Editing a minibinder against a bacterial DUF2384 domain-containing protein

Target, the DUF2384 domain-containing protein: MVATRKRKSRAEGISLLGGEAPARRINVMLGLTGELRATRGGQTRLADLVERGFPSKSVDVLAEYTGLGRKRLAETASIPTRTLERRVARSERLRPDESDRLARIARIYALAEEVFGLKSVAERWMEEPNRALDGRRPLEELSTEVAAREVEDALGRIRDGAFS

Starting binder: DDDDDDDDDDDEDDALEELLELLIDLYLEILKMMNDGGSGGSKWFHLLLQIIRYLIRSVQNVLDRRAARRRR

Structure prediction before any mutation:
């Protein structure tokens, strides 16, 4: 059996998560594929969309993708639940800081899925107490970039070990 | 709203969910052993992870199909 995965793109050398399947997964997780493809003259970077603010649909797309629902997503991002609900109810774009927090969550979940190869395993890992995090759940450590860095480091150690 | 057919399906789904949880536990434990073992490099762990990944995916697909049938 041929173990070659289908090559869908020739993109290379961009970034670890921004140049290939992880970047596309993040865009799908946030419901941003239409906005990123609508730009003429070049690619709209995720960072540009963060500065403009994500459309309100990103809240529900990410909440569904992660299985968290709006309330847990708001808690994970340390955004007041009423604020996210208002954004969706009024179809308001998120603020840049809110968008950055959602992008952080999407990035960590995408990395976990890449490391484990299975969404269900990644979700389980994100919700269970972790010794490398002093017994805290990775999901609870995404409210600041410093704490999220520890989650990324833990995933990186697993990825590096699995490569041998 | 619970009839006899629904009760049997719930029991089977519960058993499948328990199996899924056990397979995920096993997957994660093997990953920990590979990381703790360093470059031990046993291809047996990689093969075992592939088998468990296949089983997890298969059980998840069965649960998803059964859930879709009940929604009809």
């Amino acid at each position: 059996m041929v173990a070659t995965r289908k090559r869908k793109s020739r993109a290379e050398g961009i970034s670890l998560l921004g140049g290939e399947a992880p970047a596309r997964r993040i865009n799908v997780m946030l419901g941003l594929t239409g906005e990123l493809r609508a730009t003429r003259g070049g690619q709209t970077r995720l960072a540009d969309l963060v500065e403009r603010g994500f459309p309100s649909k990103s809240v529900d797309v990410l909440a569904e993708y992660t299985g968290l629902g709006r309330k847990r997503l708001a808690e994970t991002a340390s955004i007041p639940t009423r604020t996210l609900e208002r954004r969706v109810a009024r179809s308001e774009r998120l603020r840049p800081d809110e968008s950055d927090r959602l992008a952080r969550i999407a990035r960590i979940y995408a990395l976990a899925e890449e490391v484990f190869g299975l969404k269900s395993v990644a979700e389980r890992w994100m919700e269970e107490p972790n010794r490398a995090l002093d017994g805290r759940r990775p999901l609870e450590e995404l409210s600041t970039e410093v704490a999220a860095r520890e989650v990324e480091d833990a995933l990186g150690r697993i990825r590096d070990g699995a490569f041998s | 709203d619970d009839d006899d057919d629904d009760d049997d399906d719930d029991d089977e789904d519960d058993a499948l969910e328990e199996l899924l949880e056990l397979l995920i536990d096993l997957y994660l434990e093997i990953l920990k052993m590979m990381n703790d073992g360093g470059s031990g490099g046993s291809k047996w762990f990689h093969l075992l992870l592939q088998i468990i990944r296949y089983l997890i995916r298969s059980v998840q697909n069965v649960l998803d199909r059964r859930a879709a049938r009940r929604r009809r």

All structures and outcomes below came from a structural model and are predictions that no experiment has verified.

Variant 1. Ile24→Asn and Tyr27→Phe altered the binder's first helix. Ile24 had rested against target Ser120, Val121 and Arg124, while Tyr27 touched target Phe116 and Val121 and hydrogen-bonded to the Phe116 backbone. Together the edits neither clearly helped nor hurt predicted binding. The variant could not be placed reliably on the target, so the result went unexplained. The starting design remained the baseline, the design to beat.

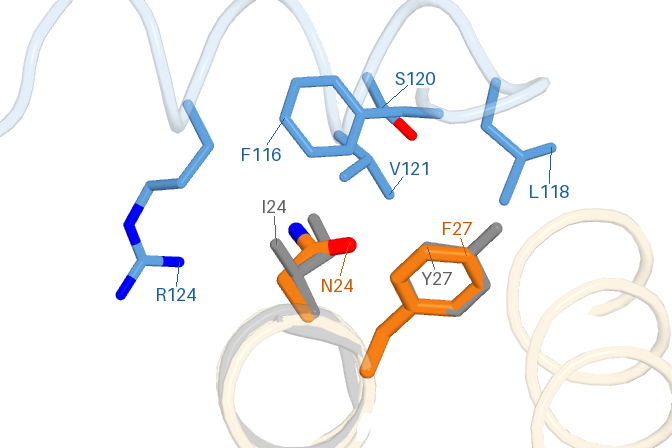
Ile24→Asn and Tyr27→Phe overlaid on the earlier pose near target Phe116, Val121 and Arg124, with old side chains gray, new ones orange and target residues blue. Each close-up shows one of several predicted models, with close polar atoms joined by dashes; only those that persist from model to model count as bonds in the text.

Variant 2. Ile24→Thr and Tyr27→Trp were joined by Leu28→Val, one turn along from Ile24, where leucine had met the target's helical residues Phe116, Val121 and Trp125. Binding was expected to decrease relative to the baseline. No dependable pose emerged. Threonine and valine branch close to the backbone, which suits helices poorly, and tryptophan may have been too bulky.

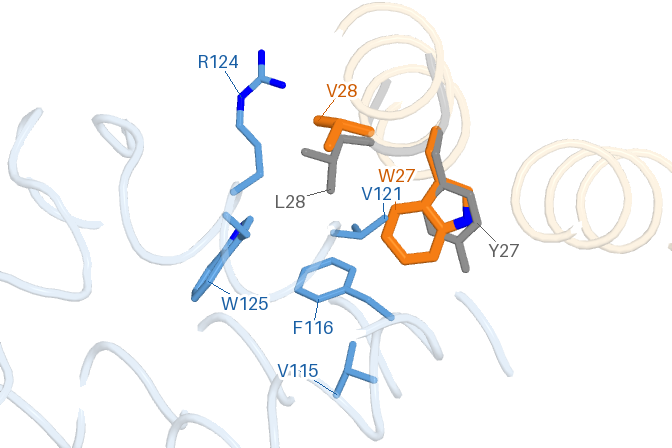
Tyr27→Trp and Leu28→Val overlaid on the earlier pose beside target Phe116, Val121 and Trp125.

Variant 3. Arg53→Val and Gln60→Met lay in the second helix, where Arg53 had leaned on Leu118 in a target loop and Gln60 had grazed target Ser120. When introduced, they impaired predicted binding. The new contacts were uncertain, but arginine's long stem can cover a hydrophobic neighbor, and valine may have lacked that reach.

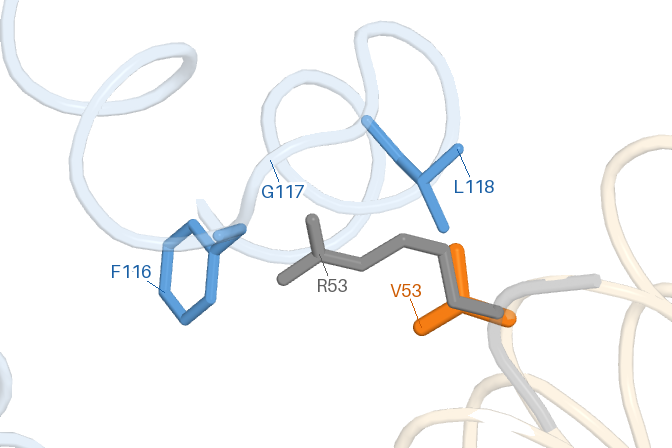
Arg53→Val overlaid on the earlier pose next to target Phe116, Gly117 and Leu118.

Variant 4. Ile24→Val and Leu28→Phe changed the residues flanking target Val121, and Asn35→Arg replaced a first-helix residue that only brushed target Arg157, Ile158 and Gly161. Bearing these edits, the binder was predicted to bind less strongly. Its placement was doubtful. A rigid ring at 28 may have fitted badly, or the added arginine may have been repelled by target Arg157.

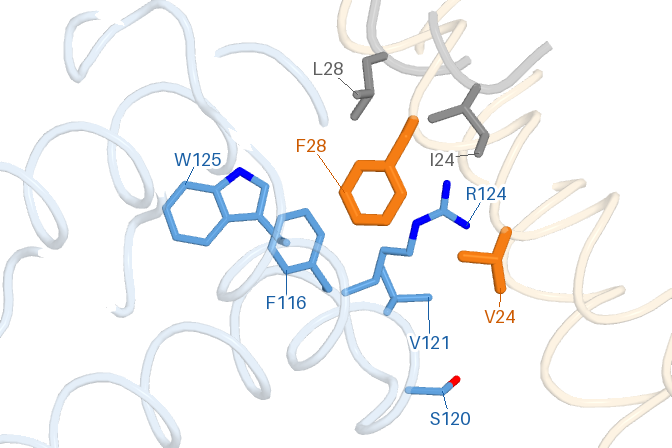
Leu28→Phe and Ile24→Val with target Phe116, Val121, Arg124 and Trp125.

Variant 5. Leu28→Gln made a contact with target Phe116, Val121 and Trp125 polar, and Arg57→Lys changed a second-helix residue lying against target Leu118. Computed binding after these edits was weaker. The model settled on no convincing arrangement, though burying an amide among hydrophobic side chains is generally costly.

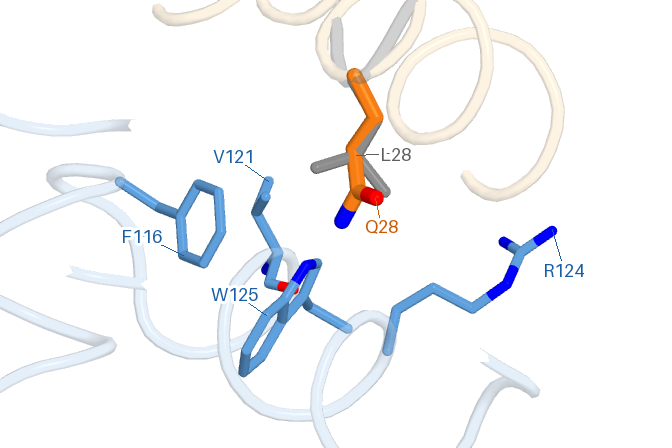
Leu28→Gln overlaid on the earlier pose among target Phe116, Val121 and Trp125.

Variant 6. Asn35→Met revisited the light contact with target Arg157, Ile158 and Gly161, while Gln50→Arg changed a second-helix residue with no lasting contact. The pair left the predicted hold on the target tighter, and this variant became the baseline. Met35 nestled against all three target residues, whereas Arg50 stayed clear. Better nonpolar coverage by methionine was the likelier cause, although neither edit was tested alone.

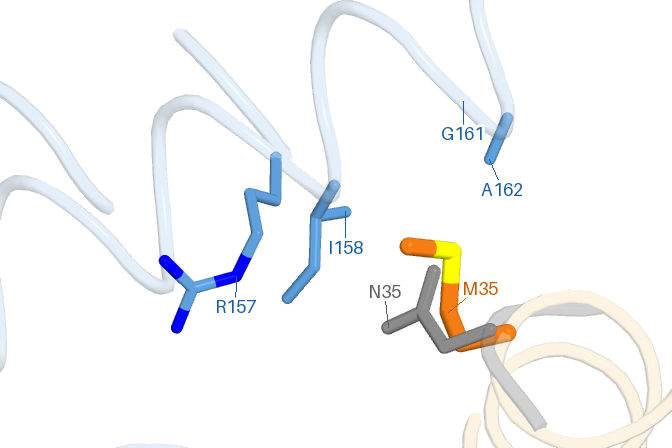
Asn35→Met beside target Arg157, Ile158 and Gly161, with the old binder overlaid on the new pose.

Variant 7. Tyr27→Leu removed the ring lying against target Phe116 and Val121, and Arg53→Tyr put a ring in place of the arginine beside target Leu118. The combination hurt predicted binding severely. No trustworthy pose was found. Position 27 may have needed an aromatic face, or tyrosine may have crowded the target loop.

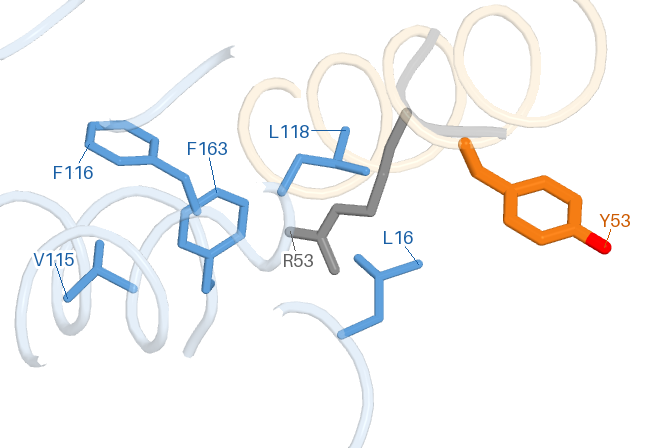
Arg53→Tyr overlaid on the earlier pose near target Phe116, Leu118 and Phe163.

Variant 8. Glu21→Gln neutralized a first-helix residue that formed a salt bridge with target Arg124, and Ile24→Glu placed a charge against target Ser120, Val121 and Arg124. Binding was expected to fall below the baseline. Glu24 made its own salt bridge to Arg124 and a hydrogen bond to Ser120 but lost Val121, and Gln21 hardly reached Arg124. Binder Tyr27 also picked up target Phe163. The new polar bonds apparently did not repay the lost bridge and hydrophobic contact.

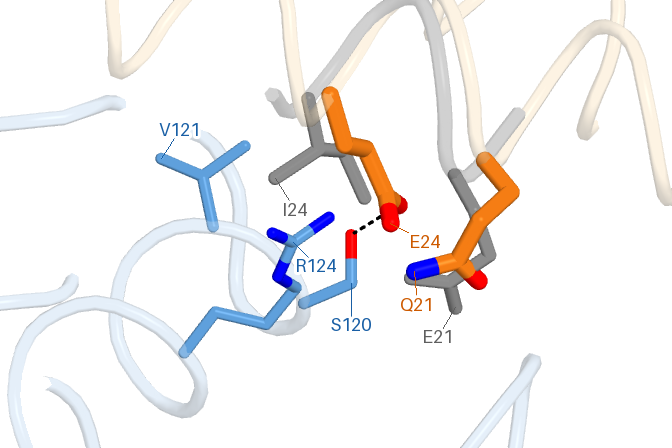
Ile24→Glu and Glu21→Gln with target Ser120, Val121 and Arg124.

Variant 9. Tyr27→Phe removed the hydroxyl from the ring touching target Phe116 and Val121, and Leu28→Met changed a residue that now sat against target Arg124 and Trp125. These edits improved predicted binding and were carried forward. Both residues kept their partners, Phe27 and binder Arg53 each gained target Phe163, and binder Ile24 lost target Ser120. A purely nonpolar ring and a flexible neighbor may have fitted the aromatic cluster better. Phe27 had brought no gain alongside Asn24 in variant 1, so it could not be credited alone.

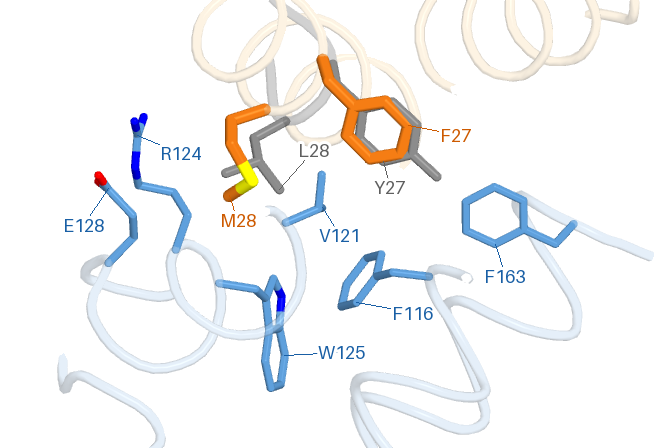
Leu28→Met and Tyr27→Phe with target Phe116, Val121, Trp125 and Phe163.

Variant 10. Phe27→His changed the ring contacting target Phe116, Val121 and Phe163. Arg57→Leu replaced a residue that touched target Leu118 and now hydrogen-bonded to the target's Gly117 backbone. With both edits, the binder was modelled as binding less strongly. His27 retained only Val121, and Leu57 kept Leu118 without the hydrogen bond, although binder Leu49 gained target Phe163. The smaller, more polar ring and the lost bond were both plausible costs.

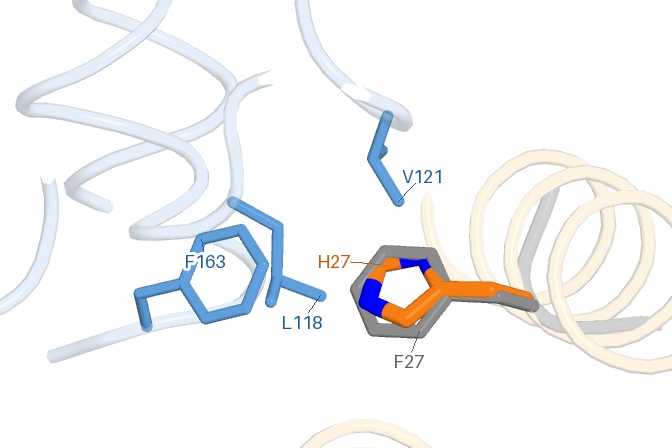
Phe27→His near target Leu118, Val121 and Phe163, with the old binder overlaid on the new pose.

Variant 11. Ile24→Trp enlarged a residue resting on target Arg124, and Arg57→Phe replaced the partner of target Gly117 and Leu118. Predicted binding afterward was much weaker. The pose was too uncertain to read, but tryptophan could have crowded the target helix, and phenylalanine has no side-chain donor for a backbone hydrogen bond.

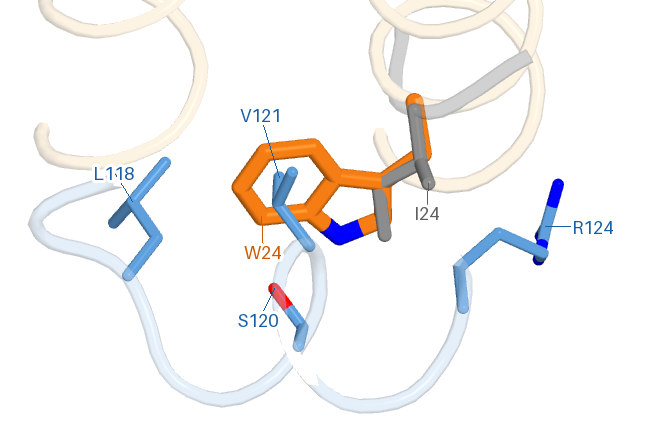
Ile24→Trp overlaid on the earlier pose by target Ser120, Val121 and Arg124.

Variant 12. Met35→Lys put a charge where methionine met target Arg157 and Ile158, and Asp36→Glu lengthened its neighbor, which touched Arg131 in a target loop. They left the computed hold far looser. Glu36 formed a salt bridge with Arg131, but Lys35 abandoned both partners and merely skimmed target Asn130. Binder Ile56 gained target Val121, while binder Arg53 lost a hydrogen bond to the target's Phe116 backbone. As in variant 4, a positive charge at 35 seemed ill suited to the patch beside Arg157.

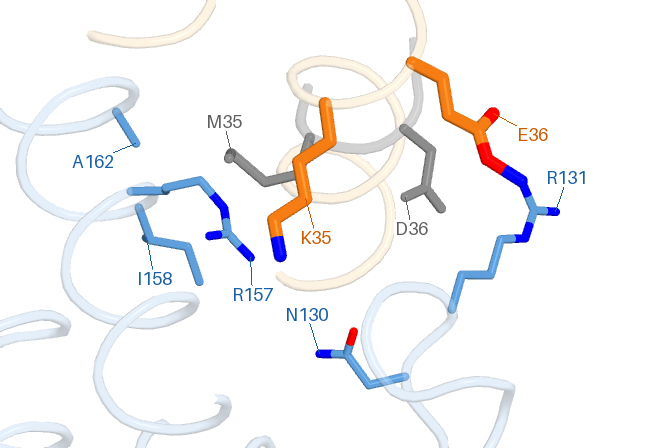
Met35→Lys and Asp36→Glu with target Asn130, Arg131, Arg157 and Ile158.

Variant 13. Leu20→His, Lys32→Gln and Gln60→Glu were evaluated together. In the first helix, Leu20 had no regular partner and Lys32 only grazed target Glu128, while Gln60 lightly touched target Ser120. The trio helped predicted binding and became the baseline. Glu60 hydrogen-bonded to Ser120, His20 brushed the same serine, Gln32 settled against target Arg131, and binder Leu49 gained target Phe163. A carboxylate is a good acceptor for a serine hydroxyl, and removing lysine may have eased repulsion near Arg131, but the contributions were not separated.

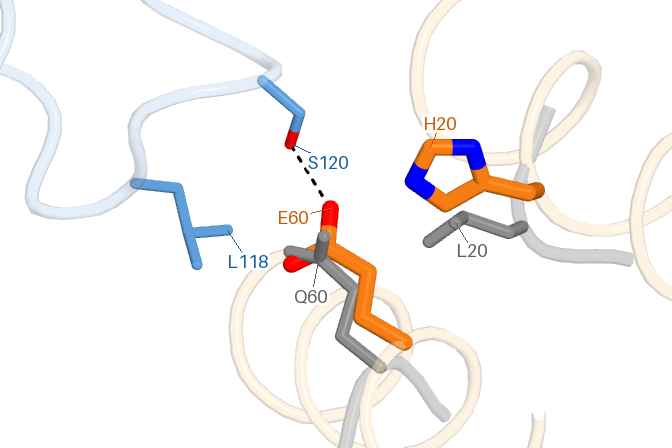
Gln60→Glu and Leu20→His near target Leu118 and Ser120.

Variant 14. Leu49→Gln made the second-helix contact with target Phe163 polar, and Glu60→Gln restored the original residue at the hydrogen bond to target Ser120. Binding was expected to drop sharply. Gln49 lost touch with the target, Gln60 made only a glancing contact, and binder Arg53 lost its bond to the target's Phe116 backbone. The second helix had probably been loosened at several points at once.

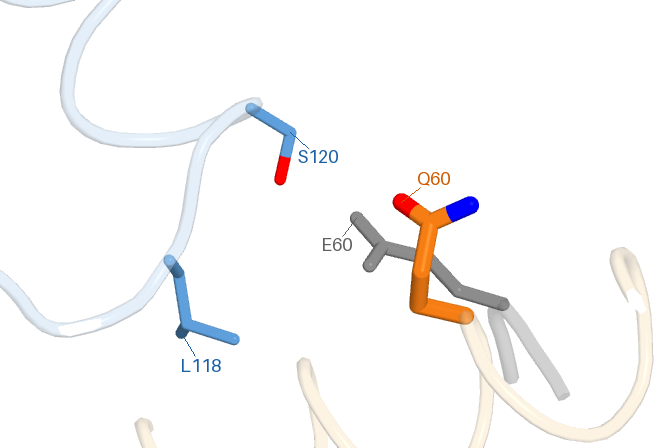
Glu60→Gln near target Leu118 and Ser120.

Variant 15. Asp25→Glu lengthened a first-helix salt-bridge partner of target Arg124, and Leu31→Asn replaced a contact with target Phe116 and Ile158. Arg53→Ser shortened the residue that touched target Leu118 and bonded to the Phe116 backbone. Introducing all three impaired predicted binding. Each new side chain made only faint contact, and binder Leu49 and Arg57 lost their links to target Phe163 and Gly117, respectively. Keeping the charge at 25 did not preserve the bridge, and the two small polar residues probably left hydrophobic surface uncovered.

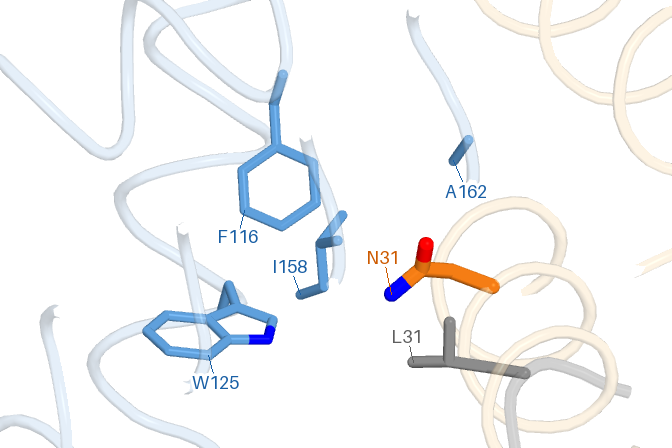
Leu31→Asn among target Phe116, Trp125 and Ile158.

Variant 16. Glu21→Tyr replaced the other salt-bridge partner of target Arg124, and Arg53→Val again shortened the residue at target Phe116 and Leu118. Carrying both, the binder was predicted to bind less strongly. Tyr21 scarcely met Arg124, and Val53 kept Leu118 but lost the backbone hydrogen bond. This suggested that nonpolar contact alone could not replace these polar links.

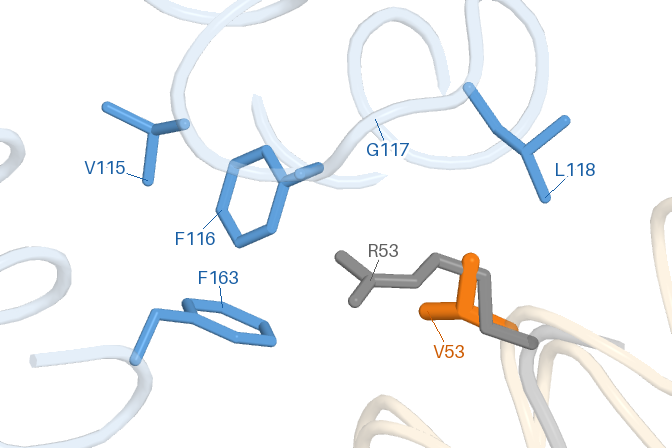
Arg53→Val beside target Phe116, Gly117, Leu118 and Phe163.

Variant 17. Ile30→Val in the first helix and Tyr54→Arg in the second changed residues with no persistent target contact. Modelled binding afterward was about the same, and the baseline was kept. Neither replacement engaged the target, which probably explained the tolerance.

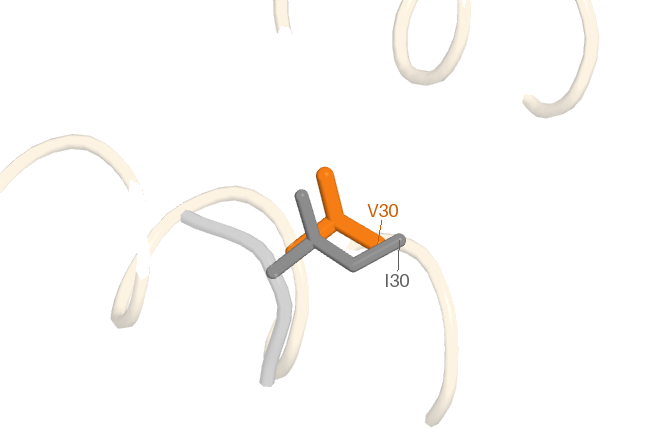
Ile30→Val, with no target residue close enough to draw.

Variant 18. Asp10→Glu, Glu12→Ile and Glu17→Asp changed the acidic early part of the first helix, where none of the three had a stable target partner. They left the predicted hold roughly as it was and were not adopted. The new residues also stayed off the interface, so losing one negative charge there seemed to matter little.

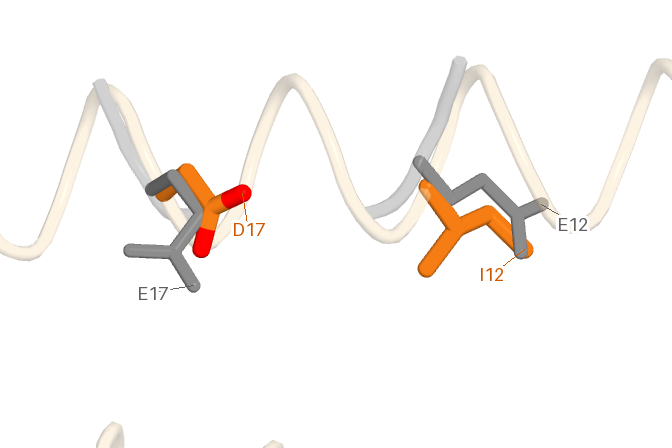
Glu17→Asp and Glu12→Ile, with no target residue close enough to draw.

The best design overall was variant 13, which combined Leu20→His, Tyr27→Phe, Leu28→Met, Lys32→Gln, Asn35→Met, Gln50→Arg and Gln60→Glu. It was predicted to bind far better than the starting design, and its interface was modelled with confidence.

Final binder: DDDDDDDDDDDEDDALEELHELLIDLFMEILQMMMDGGSGGSKWFHLLLRIIRYLIRSVENVLDRRAARRRR

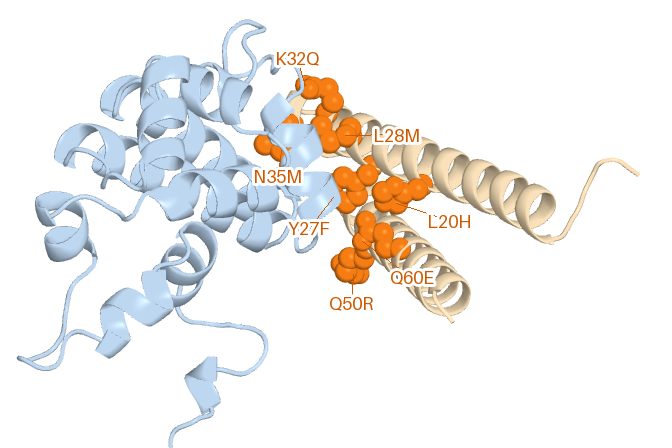
The whole final complex, with the target pale blue, the binder pale orange and side chains that differ from the start as orange spheres.

The predictions favored a hydrophobic center on the binder's first helix. It comprised a phenyl ring at 27 against target Phe116, Val121 and Phe163, flexible methionines at 28 by Trp125 and at 35 by Arg157 and Ile158, and medium-sized nonpolar residues at 24, 31 and 34. Around it they favored acids facing the target's arginines, with binder Glu21 and Asp25 at Arg124 and Asp36 at Arg131, and a neutral Gln32 nearby.

On the second helix, they favored binder Leu49 against target Phe163, Ile56 against Leu118, and arginines at 53 and 57 that both covered Leu118 and bonded to the target backbone. Binder His46 and Glu60 added hydrogen bonds to the target's Ala162 backbone and Ser120, respectively.

Because edits came in groups, the warnings are inferences. The predictions argued against positive charge at 35, polar residues at 28, 31 or 49, tryptophan at 24 or 27, removing the acid at 21, and replacing either arginine at 53 or 57. Edits confined to positions away from the interface made little predicted difference.